How can a binder grip a surface made of greasy side chains and exposed loop backbone? This site on an ester cyclase from Halobacteria mixes leucines, prolines and glycines with a few charged groups, and a partner must fit them well enough to make up for displacing water.

Target sequence: MASASTTRANKELVRRFANEFVNESNYDTAREFLDVDIIDSTPLGETTGREAVVETTKELRTAFPDFVVTPEETVAEKDTVVVRMTQRGTHEGVFMGHEASGNAFEIEAMAFLRLEDGKIAERRVRPDVLGMLRQLGITTLPIA

The starting design is a helical minibinder of 64 residues with no reliably modelled position on the target.

Starting sequence: MTEDDLLRMIGKIYKASKAYKRKGLSEDEAAALFEEENADLLDKASPEDRRQFLESFREMFNNA

The predicted pose of the binder on its target:
């Protein structure tokens, strides 16, 4: 099933997801992009279900209203897309119990996405969490 | 404690604080359970870092 047209379509879907659902906060598109039972994994935990992804994305947006992901490189094979991206935001809401500091972060992240029937069925995002926390100046954790 | 251990501990704090809040545990009950369930990882930390992890857990639990 790993035709050039299939991998191209998968790359395009992931690119649209990053832009429409994530960057533009168009959560109405969740049904278009996300499988109803999507497994979503970050270093901070795993969720199951489309609505959980919407909820966690809204939480992130509340803490960082200008949050943005910029895909830098995308590769695809079979049903899988891997993206290296830059994530940016400004600490303007409560995050991990810390009031907004106004500090900005810019980090690299990797995401592994498996697609089924034109929807994201699994996402594994691995951002530079420690780098982010250091840039935000969060000191209640021993990360210095 | 390695950076991998540190990241694992941060994830445990985040995940447990939300889960225990949903279960309706008191702060003291949640902190005790967190400490018990993560003893092996916490034991890798210096005494000061251990205090910071437990303080961070309580703060996140209260804000969950």
């Amino acid at each position: 099933m790993a035709s050039a047209s299939t991998t191209r379509a998968n790359k395009e879907l992931v690119r649209r997801f990053a832009n429409e659902f994530v960057n533009e906060s168009n959560y109405d598109t969740a049904r278009e992009f996300l499988d109803v039972d999507i497994i979503d994994s970050t270093p901070l935990g795993e969720t199951t279900g489309r609505e959980a992804v919407v909820e966690t994305t809204k939480e992130l947006r509340t803490a960082f209203p200008d949050f943005v992901v910029t895909p830098e490189e995308t590769v695809a094979e079979k049903d899988t897309v891997v993206v290296r991206m830059t994530q940016r935001g400004t600490h303007e809401g409560v995050f991990m119990g810390h009031e907004a500091s106004g500090n900005a972060f810019e980090i690299e992240a990797m995401a592994f996405l498996r697609l089924e029937d034109g929807k994201i069925a699994e996402r594994r995002v691995r951002p530079d969490v420690l780098g982010m926390l250091r840039q935000l100046g969060i000191t209640t954790l021993p990360i210095a | 404690m390695t950076e991998d251990d540190l990241l694992r501990m941060i994830g445990k704090i985040y995940k447990a604080s939300k889960a225990y809040k949903r279960k309706g545990l008191s702060e003291d009950e949640a902190a005790a359970l967190f400490e018990e369930e993560n003893a092996d990882l916490l034991d890798k930390a210096s005494p000061e870092d251990r205090r910071q992890f437990l303080e961070s857990f309580r703060e996140m639990f209260n804000n969950a």

Every structure and binding effect here is computed, not measured. Each round makes substitutions in the best design so far, called the reference, and is judged against it.

## Round 1

Problem: Is the binder with E3V+L7I predicted to be weaker or stronger?

Solution: Weaker. Both substitutions put beta-branched side chains, which helices generally disfavor, into the binder's first helix. Neither design docks convincingly, so contacts cannot explain the result.

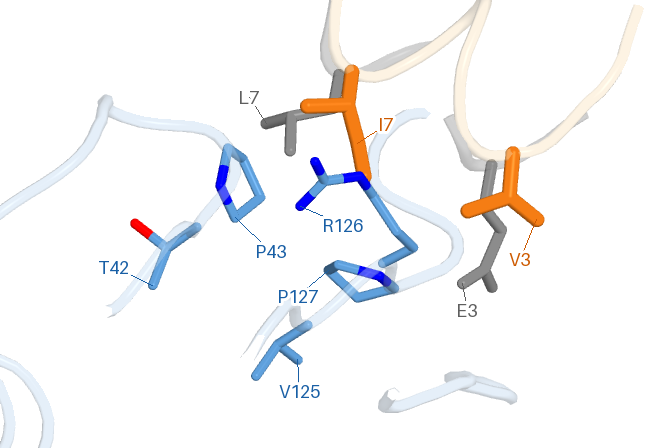
E3V+L7I near target Pro43 and Arg126, with the old binder laid onto the new pose, old side chains gray, new ones orange and target residues blue. Dashes in these pictures mark polar contacts in a single prediction; the text goes by what most predictions agree on, which may be fewer bonds.

## Round 2

Problem: Would you keep the M60L variant or drop it?

Solution: Drop it; predicted binding suffers. A branched side chain replaces flexible methionine in the binder's third helix, but placement remains too uncertain to show why that hurts.

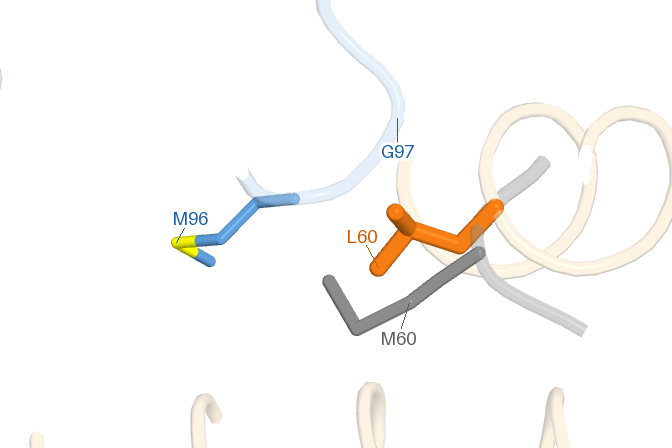
M60L near target Met96 and Gly97.

## Round 3

Problem: Can I order K15Q+E59S without worrying about losing binding?

Solution: Yes, binding is expected to improve, and this becomes the reference. The binder now has a defined position, with its Gln15 against target Gly45 and its Ser59 grazing target Gly97. Neutral side chains may suit these glycine loops better than charged ones, though neither substitution can be credited alone.

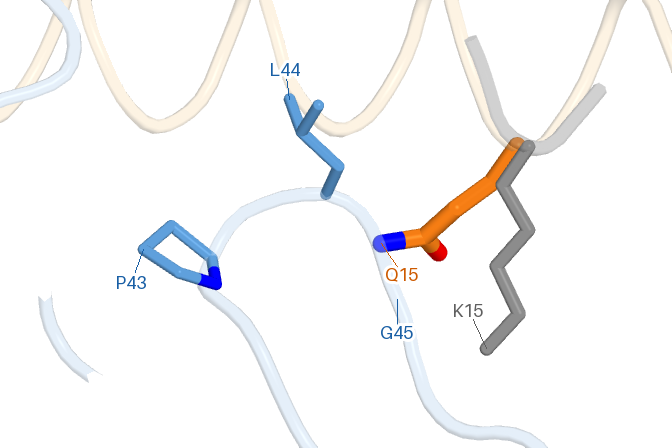
K15Q near target Pro43, Leu44 and Gly45.

## Round 4

Problem: If S56N+M60I were the only difference from the reference, would binding remain the same?

Solution: No, it is predicted to decrease. Binder Ser56 hydrogen-bonds to target Thr140, including its backbone, and touches Leu141, while binder Met60 meets target Met96. The variant has no dependable placement, perhaps because the new shapes fit these loops poorly.

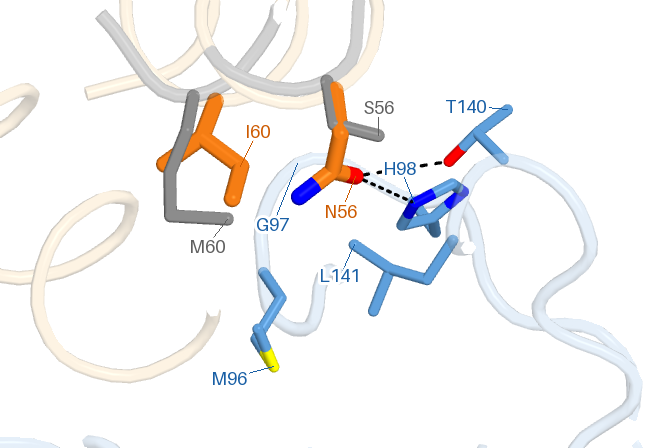
S56N+M60I near target Met96, Thr140 and Leu141.

## Round 5

Problem: Weaker or stronger in the model: the binder with E3Y+L6M?

Solution: Much weaker. Binder Glu3 touches target Leu130 and forms a salt bridge with Arg134, while binder Leu6 nestles against target Leu130, Pro142 and Ile143. Tyrosine cannot supply that charge, and docking becomes uncertain, but either substitution could be responsible.

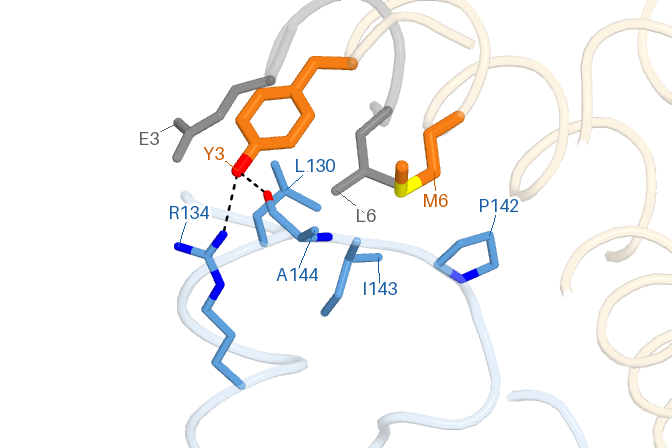
E3Y+L6M near target Leu130, Arg134, Pro142 and Ile143.

## Round 6

Problem: Would you keep or drop L6Y?

Solution: Drop it; predicted binding suffers greatly. Where binder Leu6 fits among three nonpolar target residues, tyrosine leaves no convincing complex. Its ring and hydroxyl are probably too bulky or polar for that space.

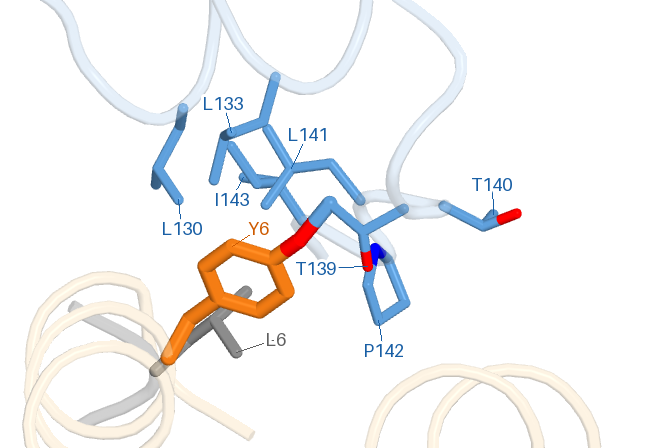
L6Y near target Leu130, Pro142 and Ile143.

## Round 7

Problem: Can I order Q15T without risking binding?

Solution: No, modelled binding drops. Binder Gln15 lies against target Gly45, whereas the threonine variant has no clear placement. A short, branched side chain may reach the loop less easily or unsettle the helix.

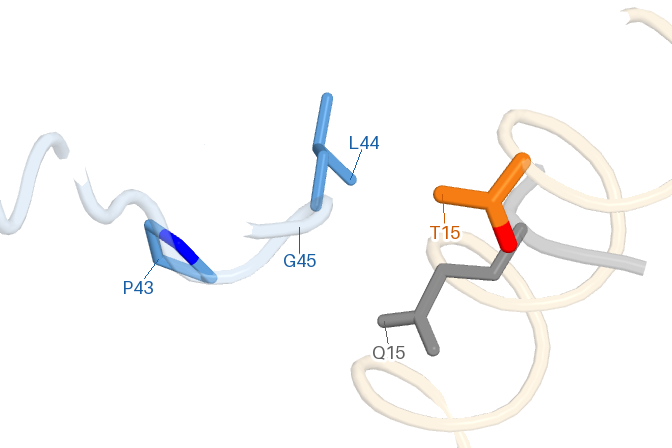
Q15T near target Pro43, Leu44 and Gly45.

## Round 8

Problem: With F53L+M60F as the only difference, would binding remain the same?

Solution: Yes, it is predicted to stay about the same, and the reference stands. Binder positions 53 and 60 still meet target Pro142 and Met96, respectively, suggesting some freedom in hydrophobic shape. Binder Gln52 gains a hydrogen bond to the target's Thr139 backbone, without net benefit.

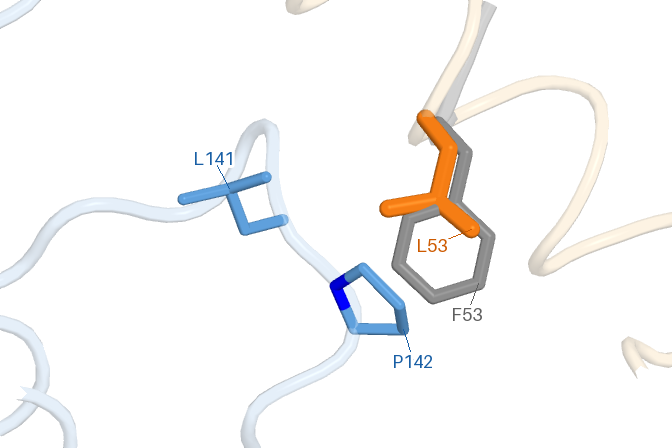
F53L near target Leu141 and Pro142.

## Round 9

Problem: Is predicted binding weaker or stronger with E3R+L7Q?

Solution: Weaker. Arginine replaces the binder's acidic partner for target Arg134, and polar glutamine replaces a leucine resting on target Pro43 and Val129. Charge repulsion or lost hydrophobic contact could explain the unresolved docking.

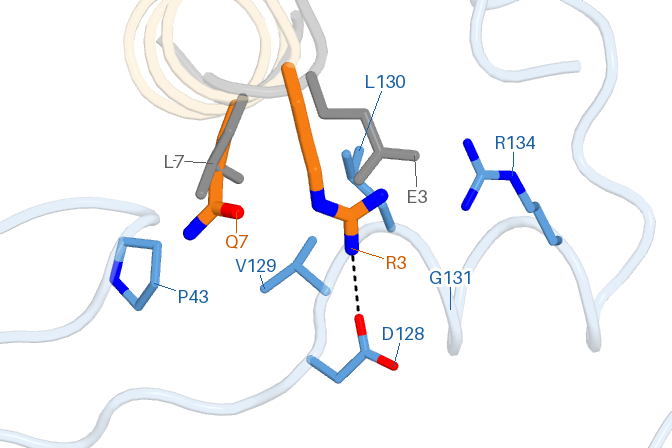
E3R+L7Q near target Pro43, Val129 and Arg134.

## Round 10

Problem: Would you keep Y14L+Q15N or drop it?

Solution: Drop it; computed binding falls sharply. Binder Tyr14 spans target Leu44 and Met96, and binder Gln15 reaches target Gly45. The variant lacks a trustworthy placement, possibly because both replacements are shorter.

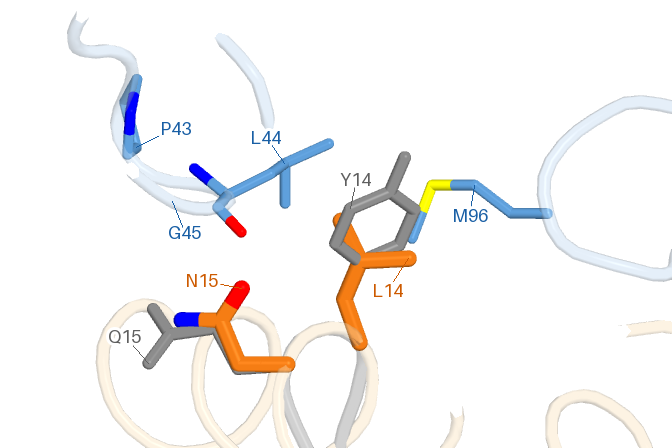
Y14L+Q15N near target Leu44, Gly45 and Met96, with the variant laid onto the earlier design's pose.

## Round 11

Problem: Can I order S59M without worrying about losing binding?

Solution: Yes, binding is expected to improve greatly, making this the reference. Binder Ser59 only brushes target Gly97, but Met59 lies against both Gly97 and His98. Its long, flexible side chain probably covers loop surface that serine cannot reach. Meanwhile, binder Gln52 gains a hydrogen bond to the target's Thr139 backbone, and binder Ser56 loses its bond to the Thr140 backbone.

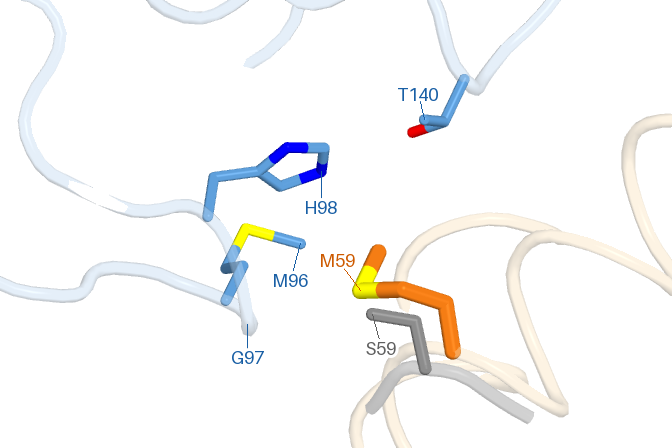
S59M near target Met96, Gly97 and His98.

## Round 12

Problem: If only L6V+I13M+D49V changed, would binding remain the same?

Solution: No, it is predicted to decrease. Binder Val6 merely skims the residues that leucine fits against. Binder Met13 meets target Leu141 more fully than isoleucine does, and binder Val49 retains contact with target Pro142. Binder Asn63 gains a hydrogen bond to the target's Gly97 backbone, but binder Gln52 loses its Thr139 bond and binder Phe53 leaves target Leu141. The losses plausibly outweigh the gains.

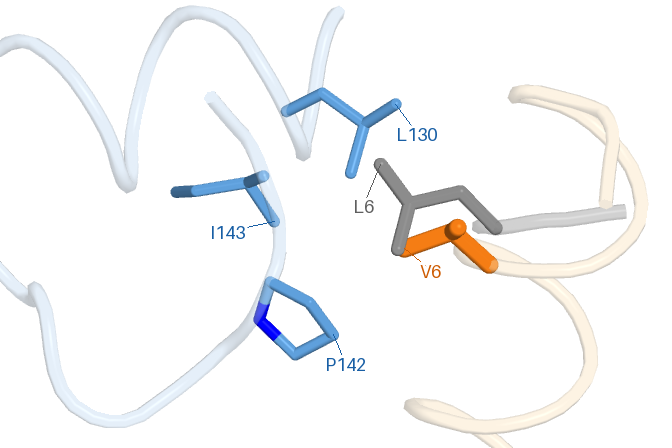
L6V near target Leu130, Pro142 and Ile143.

## Round 13

Problem: Weaker or stronger in the model: the binder with Q52S+N63H?

Solution: Weaker. Binder Gln52 bonds to the target's Thr139 backbone and lies along Thr140, Leu141 and Pro142; serine only grazes that loop. Binder His63 adds target Val94 to the existing Gly97 contact, apparently without compensating.

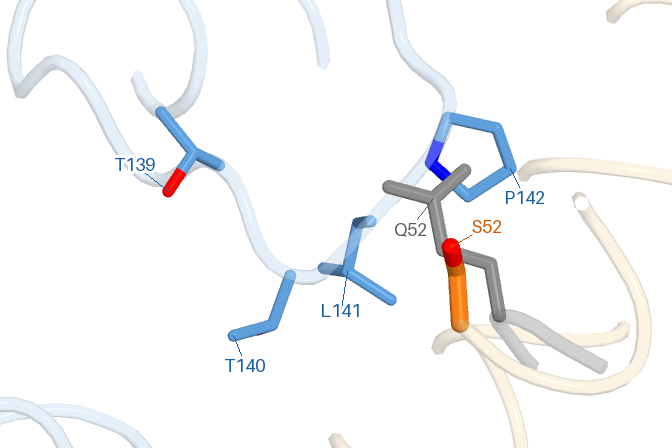
Q52S near target Thr139 through Pro142.

## Round 14

Problem: Would you keep or drop E3L+L6N+Q52M?

Solution: Drop it; predicted binding suffers badly. The binder gives up its charge beside target Arg134, its leucine against Leu130 and its amide bonded to Thr139. No reliable complex emerges, and the three effects cannot be separated.

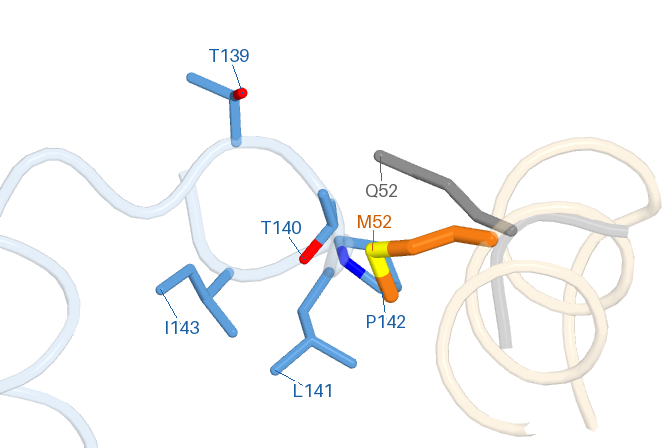
Q52M near target Thr139 through Ile143, with the variant laid onto the earlier design's pose.

## Round 15

Problem: Can I order L6A+Y14F without risking binding?

Solution: No, modelled binding drops steeply. Binder Phe14 preserves contact with target Leu44 and Met96, but binder Ala6 makes no lasting contact, so it is the likelier cause. Binder Gln52 also loses its bond to target Thr139, while binder Ser56 regains one to the Thr140 backbone.

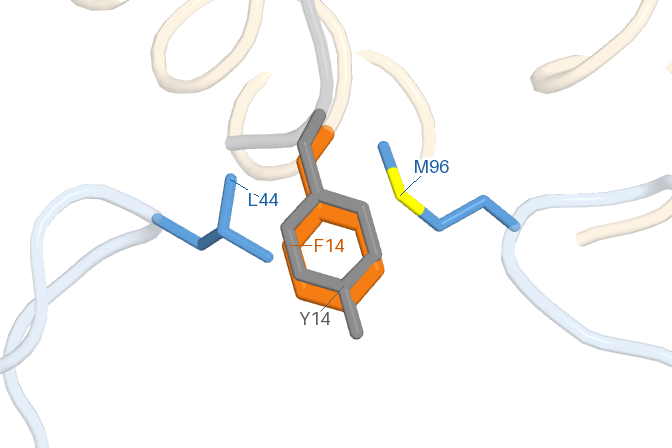
Y14F near target Leu44 and Met96.

## Round 16

Problem: If D5E+E37K+R51K were the only difference, would binding remain the same?

Solution: No, it is predicted to increase, and this becomes the reference. These positions, one in each binder helix, have no persistent target contact before or after, so contacts do not explain the gain. Helix stability or overall charge might contribute.

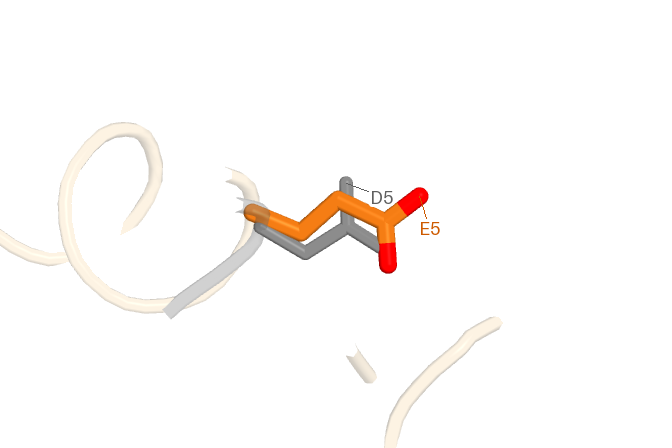
D5E, with no target residue close enough to draw.

## Round 17

Problem: Is predicted binding weaker or stronger with L7V+Q52L+M59Y?

Solution: Much weaker. Binder Val7 adds target Leu130 to Pro43 and Val129. Binder Met59 touches only target Gly97 in this reference, and tyrosine adds His98 and a hydrogen bond to the Gly97 backbone. Binder Leu52, however, loses the Thr139 bond and keeps only target Pro142. That loss may dominate, though the substitutions are not tested separately.

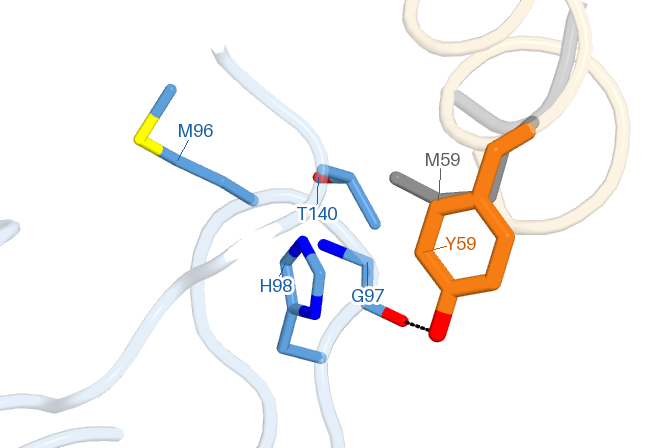
M59Y near target Gly97 and His98.

## Round 18

Problem: Would you keep the L6F variant or drop it?

Solution: Drop it; computed binding falls sharply. Binder Leu6 rests on target Leu130 and Ile143, while phenylalanine leaves the docking uncertain. Since tyrosine also fares poorly, ring bulk seems a better explanation than the hydroxyl.

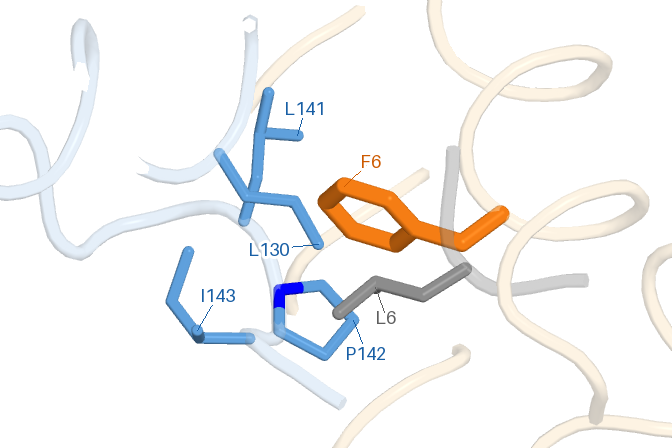
L6F near target Leu130 and Ile143.

## What the target asks of a binder

The best design comes from round 16 and carries D5E+K15Q+E37K+R51K+E59M. It is predicted to bind far better than the start, with a confidently modelled interface.

Final sequence: MTEDELLRMIGKIYQASKAYKRKGLSEDEAAALFEEKNADLLDKASPEDRKQFLESFRMMFNNA

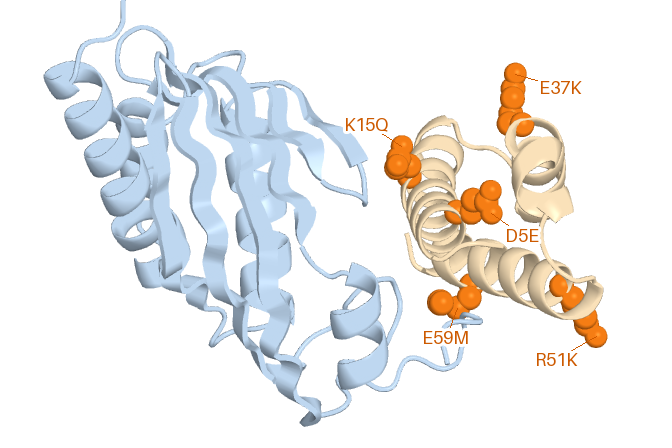
The final complex, with the target pale blue, the binder pale orange and side chains that differ from the start as orange spheres.

The predictions favor a hydrophobic face on the binder's first helix: Leu6 on target Leu130 and Ile143, Leu7 on target Pro43 and Val129, Ile10 on target Leu133 and Leu141, and Tyr14 on target Leu44 and Met96. Polar residues flank it, with Glu3 pairing with target Arg134, Gln15 lying on target Leu44 and Gly45, and Lys18 pairing with target Glu59. Binder Ile10 and Lys18 are never varied, so their importance is untested.

On the third helix, they favor side chains that reach the target's loops: Gln52 bonding to the target's Thr139 backbone, Met59 on target Gly97, and hydrophobic residues at 53 and 60 on target Pro142 and Met96. Binder Asp49, Ser56 and Asn63 complete this face.

They disfavor aromatic rings at binder position 6 most clearly, and also threonine at 15 and, in the starting design, leucine at 60. Shrinking binder Leu6, removing the charge of Glu3 or replacing Gln52 also looks unfavorable, although that evidence comes only from combined substitutions.